A tryptophan offered its broad indole ring to the binder at this site, on a largely helical surface shared with tyrosines, alanines and charged side chains. It belonged to the target, a Sel1 repeat family protein from Oscillibacter sp., and facing it was a 91-residue helical minibinder. All the structures and binding effects here were computed rather than measured, so they may be mistaken.

The target sequence, possibly just one domain, was: MPPGSAIWDSCMSGEGVEQSWEEAVRWYRAAAEQGMPRAQCNLAWCYEYGKGVEQNWKRAVHWYRQAADQEDPRGMFCMGICCKYGRGVEQNWEEAVHWYRRAVDAGSAAAMCNLGVCYERAKAGSGTPRRQPGGTDRRRSGRTRPPSATWDICMRPERV

The binder began as: SEEELEKLREELREILETTVIEFKAGNDEFGNFMLKKAKGMFNNKKVEELIDELMKIFKKAGEVTKEEIDEAVDKVMEVYKKAREEEEEAQ

A model of the two together, with the target as the first chain:
Amino acid sequence: MPPGSAIWDSCMSGEGVEQSWEEAVRWYRAAAEQGMPRAQCNLAWCYEYGKGVEQNWKRAVHWYRQAADQEDPRGMFCMGICCKYGRGVEQNWEEAVHWYRRAVDAGSAAAMCNLGVCYERAKAGSGTPRRQPGGTDRRRSGRTRPPSATWDICMRPERV
Amino acid sequence: SEEELEKLREELREILETTVIEFKAGNDEFGNFMLKKAKGMFNNKKVEELIDELMKIFKKAGEVTKEEIDEAVDKVMEVYKKAREEEEEAQ
Repeated sequence: MPPGSAIWDSCMSGEGVEQSWEEAVRWYRAAAEQGMPRAQCNLAWCYEYGKGVEQNWKRAVHWYRQAADQEDPRGMFCMGICCKYGRGVEQNWEEAVHWYRRAVDAGSAAAMCNLGVCYERAKAGSGTPRRQPGGTDRRRSGRTRPPSATWDICMRPERV
Repeated sequence: SEEELEKLREELREILETTVIEFKAGNDEFGNFMLKKAKGMFNNKKVEELIDELMKIFKKAGEVTKEEIDEAVDKVMEVYKKAREEEEEAQ
């Protein structure tokens, strides 16, 4: 089924009906094997939750990683989640931080918020949250993180 | 177990918060994918319907507080726990 058809668009959005999940997986796999990151993320989701295929976390991580290696922010964020909670890989906060940093570079608004949480959780595991460096240097032109509307939203404790 | 439920709650909170943040930032494709992930966590139609309704509310709201996200998470977890208990009692 070529891209741009009504069936393709429905499969890529994830709106399939029961019988279409097996068909959706067939199309996701074909596109994922051709390197399409959206299809790689959708195929990973199918393995994660057993949609049209038998549930399998390791296969889900494989396809999320393929998308993430192409700098797809959805794949990167999901790899961060998998590492953070130990889904299909060993739980590893430091690896989750690496994936979330990459997702920030790819434009994920929420990865900025989660990066702060990961730093706090890593420090809480050792006793105290760690702040970003920069408290003692004169950073008139070298800010650690420039402000943005997305950043301001994430760093406000009473707002999402 | 209690540990498993708490880990699930923490994951749900992160995913729902991510969903709201990405929609508010205009990243609709990312937000839709995260919503799909939140719904997939529970394999329960009542929970999925609740998540859909909560997201409709959050999309219409101008601002969503962290407290409102926590309340939504609490509601989802409450429905999920009841569904699990009902299945166990039916056995």

That tryptophan, Trp45, lay against the binder's second helix, while the first helix ran past the target's Tyr85 and Ala110. Each mutant was compared with the parent sequence, meaning the best design up to that point.

The first mutant, E22K with F33V, was a far poorer predicted binder. The binder's Glu22 had hydrogen-bonded to the target's Ser108 and the backbone of Ala109 and Ala110, while its Phe33 had nestled among Cys41, Trp45, Tyr64, Arg74 and Cys78. Lysine cannot accept such bonds and valine fills less space, but no reliable pose emerged to show which mattered.

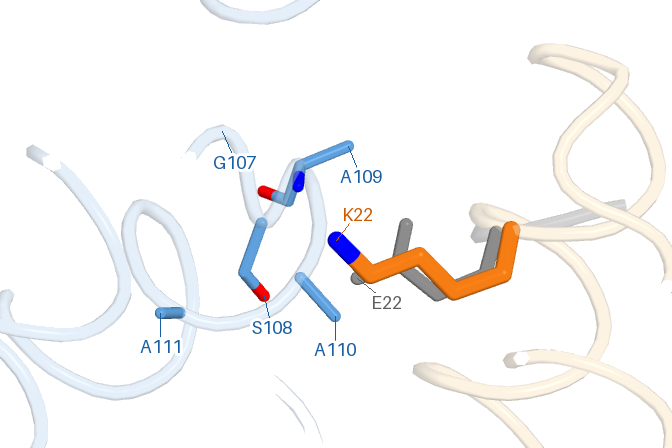
E22K, overlaid on the parent's pose near target Ser108, Ala109 and Ala110, with the old side chain gray, the new one orange and the target blue. Here and below, any dashes link polar atoms that lie close in one sampled model; only those that persist from model to model count as bonds in the text.

F30L with F33W gave a poorer predicted binder. The binder's Phe30 had rested on the target's Pro73, Arg74, Phe77 and Ser108. Leucine may have covered that patch less well, or tryptophan may have crowded the neighboring pocket; the pose was again too uncertain to tell.

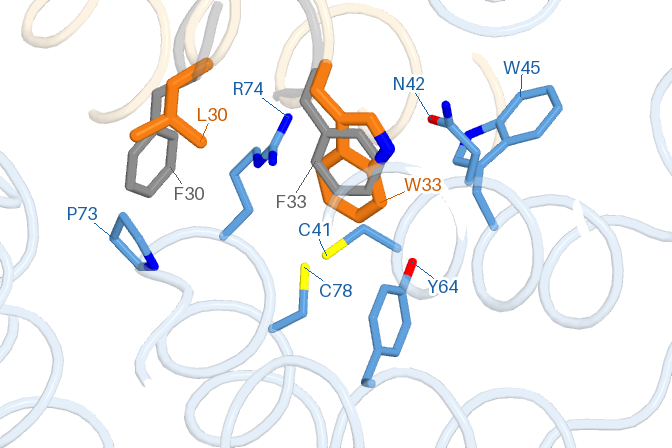
F30L and F33W, overlaid on the parent's pose near target Trp45, Tyr64, Pro73 and Arg74.

K36M made a better predicted binder and became the parent sequence. Lysine had hydrogen-bonded to the target's Asn42 and leaned on Trp45. Methionine gave up the Asn42 bond, kept the packing and a backbone hydrogen bond with Trp45, and reached Trp8 and Met12. An uncharged, flexible chain apparently suited this greasy corner.

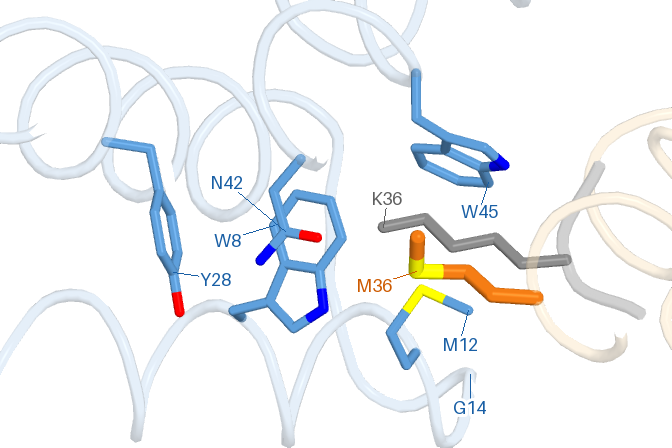
K36M beside target Trp8, Met12, Asn42 and Trp45.

With E22D and E63F, the result was a poorer predicted binder. Aspartate, one carbon shorter, lost Glu22's hydrogen bonds and only grazed the target's Ala110. Binder position 63 traded a salt bridge with Arg159 for packing on Met155, and the pose shifted. Either loss could have contributed.

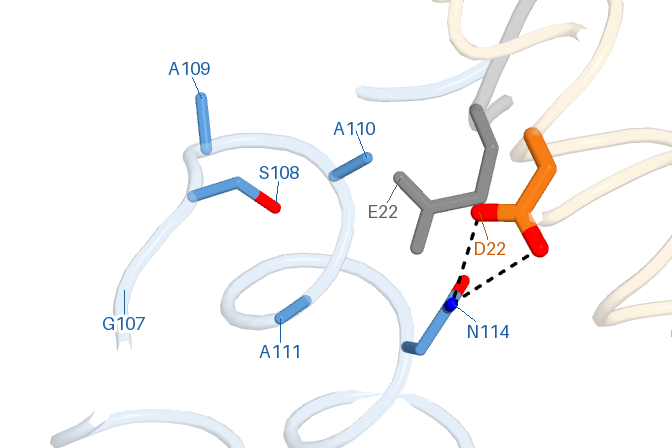
E22D near target Ser108, Ala109 and Ala110.

T18A and K66E produced a far better predicted binder, and both were carried forward. Threonine had touched the target's Phe77 and Ala110, whereas alanine touched only Phe77. Binder position 66 went from brushing Glu158 to packing on Trp151. The smaller residue at 18 may have let the helix settle, since the pose moved and the binder's Glu14 gained contact with Ile81, but the two effects could not be separated.

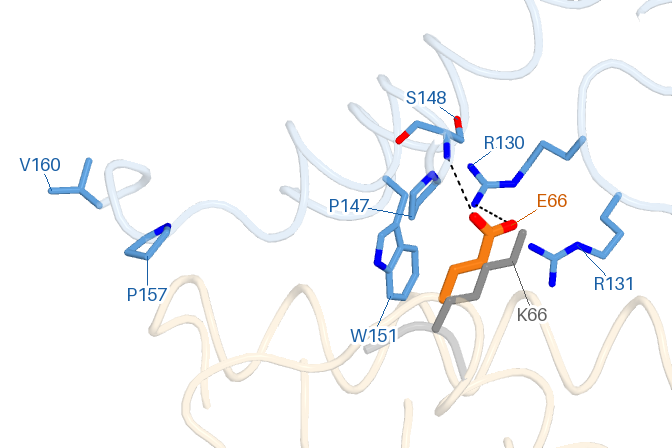
K66E near target Pro147, Trp151 and Pro157.

Next came A18T with E29D, a much poorer predicted binder. Threonine regained the target's Ala110, so touching more was no guarantee of improvement. At binder position 29, aspartate kept the salt bridge to Arg38 but lost both the bridge and the packing with Arg74.

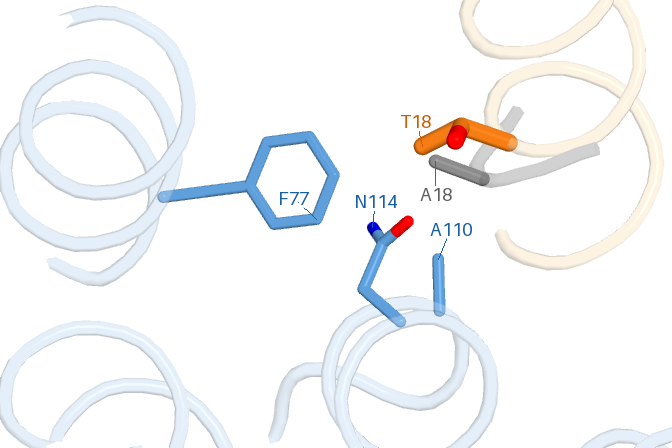
A18T beside target Phe77, Ala110 and Asn114.

The mutant carrying E11V and K37A was also a far poorer predicted binder. The binder's Glu11 had paired with the target's Arg87 and packed on Tyr85. Its Lys37 had paired with Glu48 and packed on Cys78. Neither replacement could form a salt bridge, a plausible cost, although the model found no dependable pose.

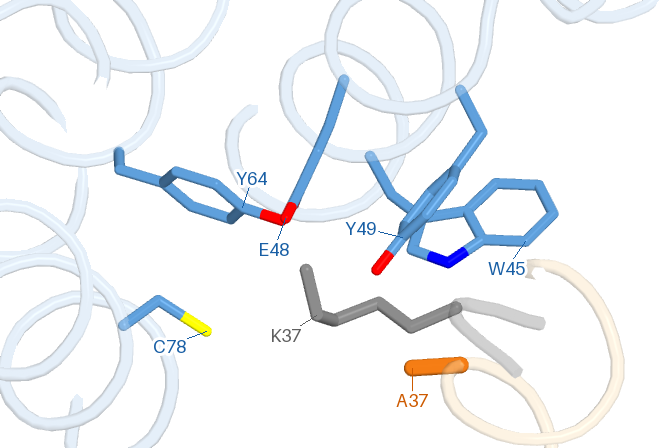
K37A near target Trp45, Glu48, Tyr49 and Cys78.

Combining F30D with K37N made a far poorer predicted binder. Of the four target residues under Phe30, aspartate retained only Arg74. Asparagine added contacts with Tyr49 but lost Glu48 and Cys78. Short polar groups seemed weak substitutes for a ring and a long, charged chain.

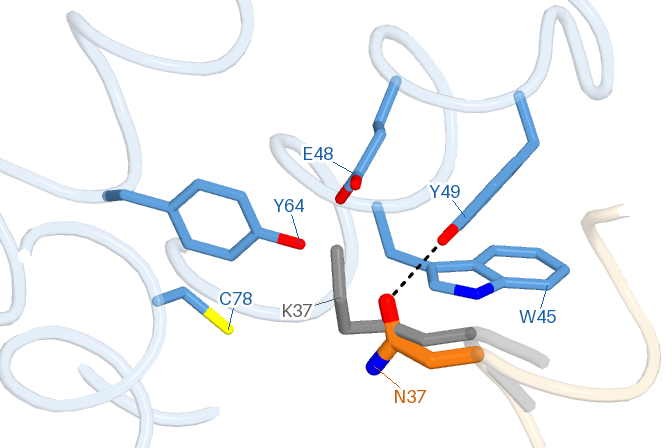
K37N near target Glu48, Tyr49 and Cys78.

M36F with G40A left predicted binding about the same, and the parent stayed. Phenylalanine held the target's Met12 but let go of Trp8 and Trp45, while alanine packed on Trp45 and Tyr49, which glycine had hardly reached. Loss and gain may have cancelled.

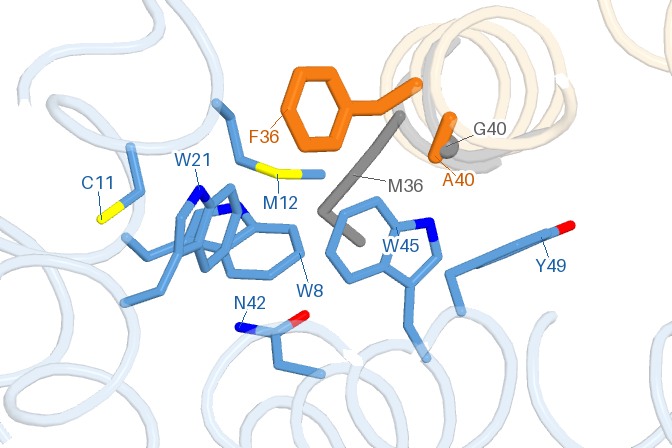
M36F and G40A near target Trp8, Met12, Trp45 and Tyr49.

A far poorer predicted binder came from A18Y with E67Y. Tyr18 added contact with the target's Ala110 and a hydrogen bond to Asn114, but the pose shifted and the binder's Glu14 lost its packing on Ile81 and Lys84 and its bond to Tyr100. Binder position 67 made no lasting contact before or after, so bulk at 18 was the likelier cause.

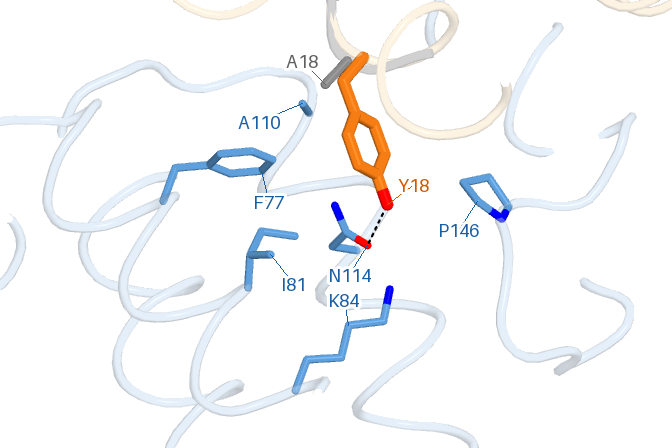
A18Y among target Phe77, Ile81, Ala110 and Asn114.

F30M and F33G together yielded a much poorer predicted binder. Methionine kept most of Phe30's contacts, missing only the target's Ser108. Glycine left the Phe33 pocket empty, and the binder moved. That vacancy, along with glycine's tendency to loosen helices, probably weighed most.

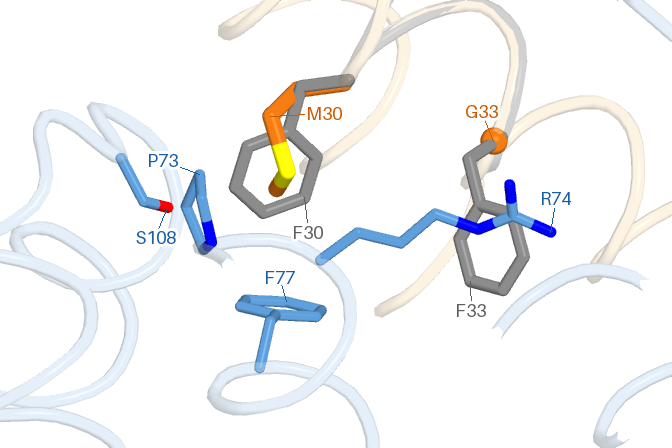
F30M and F33G near target Pro73, Arg74, Phe77 and Ser108, with the old binder overlaid on the new pose.

E10S with E14D was a better predicted binder and became the new parent sequence. Serine kept a backbone hydrogen bond to the target's Tyr85 and added packing there. Aspartate preserved the Lys84 salt bridge and Tyr85 hydrogen bond, and also packed on Tyr85, while giving up Ile81, Tyr100 and Asn114. Shorter side chains perhaps fitted more snugly around that tyrosine in the shifted pose, though neither was tested alone.

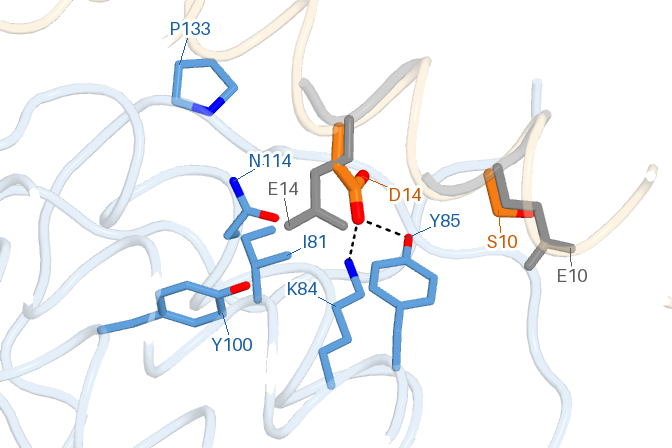
E10S and E14D near target Ile81, Lys84, Tyr85 and Tyr100.

Pairing E22I with N43S gave a poorer predicted binder. Isoleucine touched the target's Ala110 but made none of glutamate's hydrogen bonds, and as the pose shifted, the binder's Phe30 slipped off Phe77 and Ser108. The binder's Asn43 had only skimmed Lys51, which pointed toward position 22.

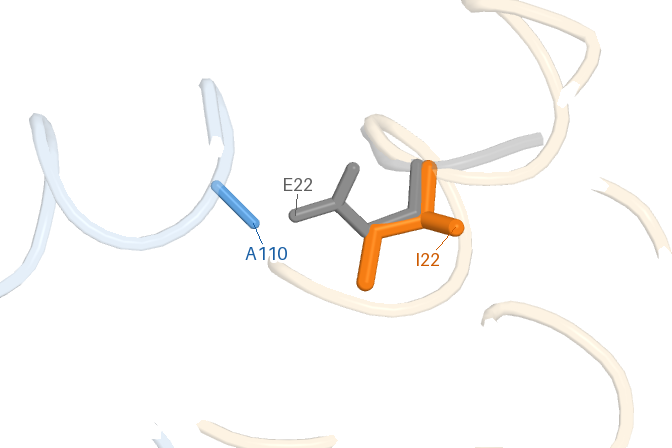
E22I beside target Ala110, with the old binder overlaid on the new pose.

E11Y with I21M was neither a better nor a poorer predicted binder, and was not kept. Tyrosine lost the salt bridge to the target's Arg87 but replaced a like-charge encounter with Glu48 by a hydrogen bond, possibly an even trade. Methionine covered Ala109, Ala110 and Cys113 just as isoleucine had.

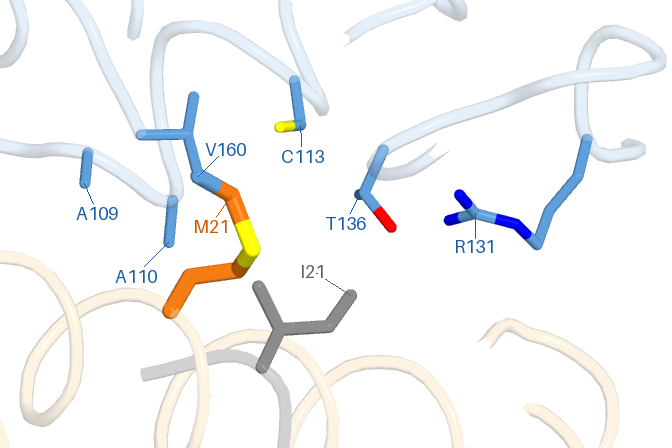
I21M against target Ala109, Ala110 and Cys113.

N27D with E29D made little difference to predicted binding, so the parent stood. Binder position 27 lost its hydrogen bond to the backbone of the target's Gly107, and position 29 switched its salt bridge from Arg74 to Arg38. Since Asp29 was tolerated here, Thr18 looked the likelier cause of the earlier setback with A18T and E29D, although the parents differed.

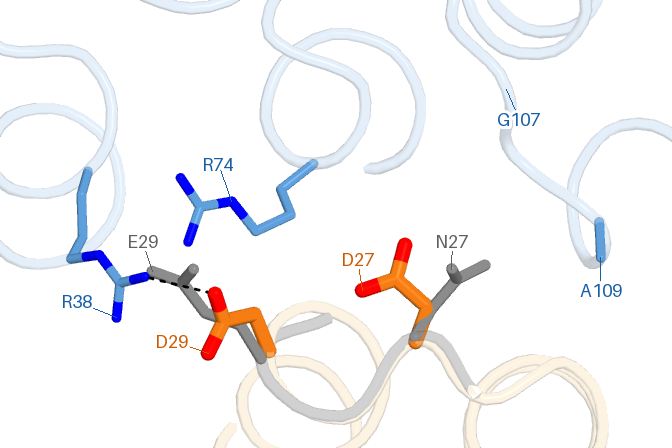
N27D and E29D near target Arg38, Arg74 and Gly107.

The best design overall carried E10S, E14D, T18A, K36M and K66E. It was a far better predicted binder than the start, with a confidently modelled interface.

Its sequence was: SEEELEKLRSELRDILEATVIEFKAGNDEFGNFMLMKAKGMFNNKKVEELIDELMKIFKKAGEVTEEEIDEAVDKVMEVYKKAREEEEEAQ

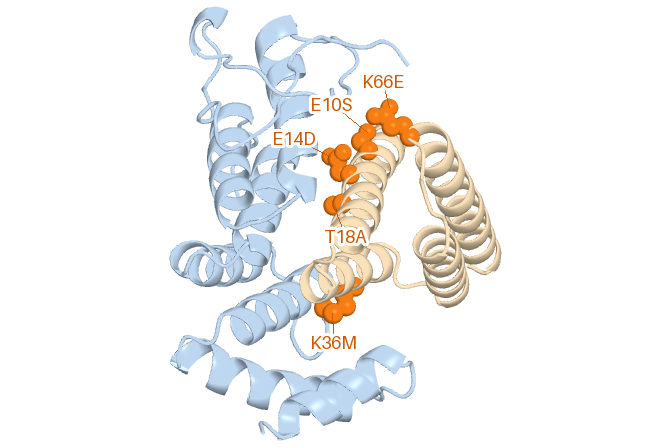
The final complex, with the target pale blue, the binder pale orange and the side chains changed from the start as orange spheres.

So what did this target want? On the binder's second helix, the predictions favored Phe30 over the target's Pro73 and Phe77, Phe33 in the pocket by Trp45, a hydrophobic residue such as Met36 toward Met12, and Lys37 reaching Glu48. On the first helix, they favored Glu22 for its hydrogen bonds around Ser108, a small Ala18 against Phe77, and short polar Ser10 and Asp14 beside Tyr85, with the acid pairing with Lys84. Binder positions 11, 21, 27 and 29 appeared more forgiving, and Glu66 made no firm contact in the final model.

Most mutations came in pairs, so these preferences remained inferences. Within that limit, the predictions argued against enlarging position 18, replacing either phenylalanine, shortening Lys37, or exchanging Glu22, even for aspartate.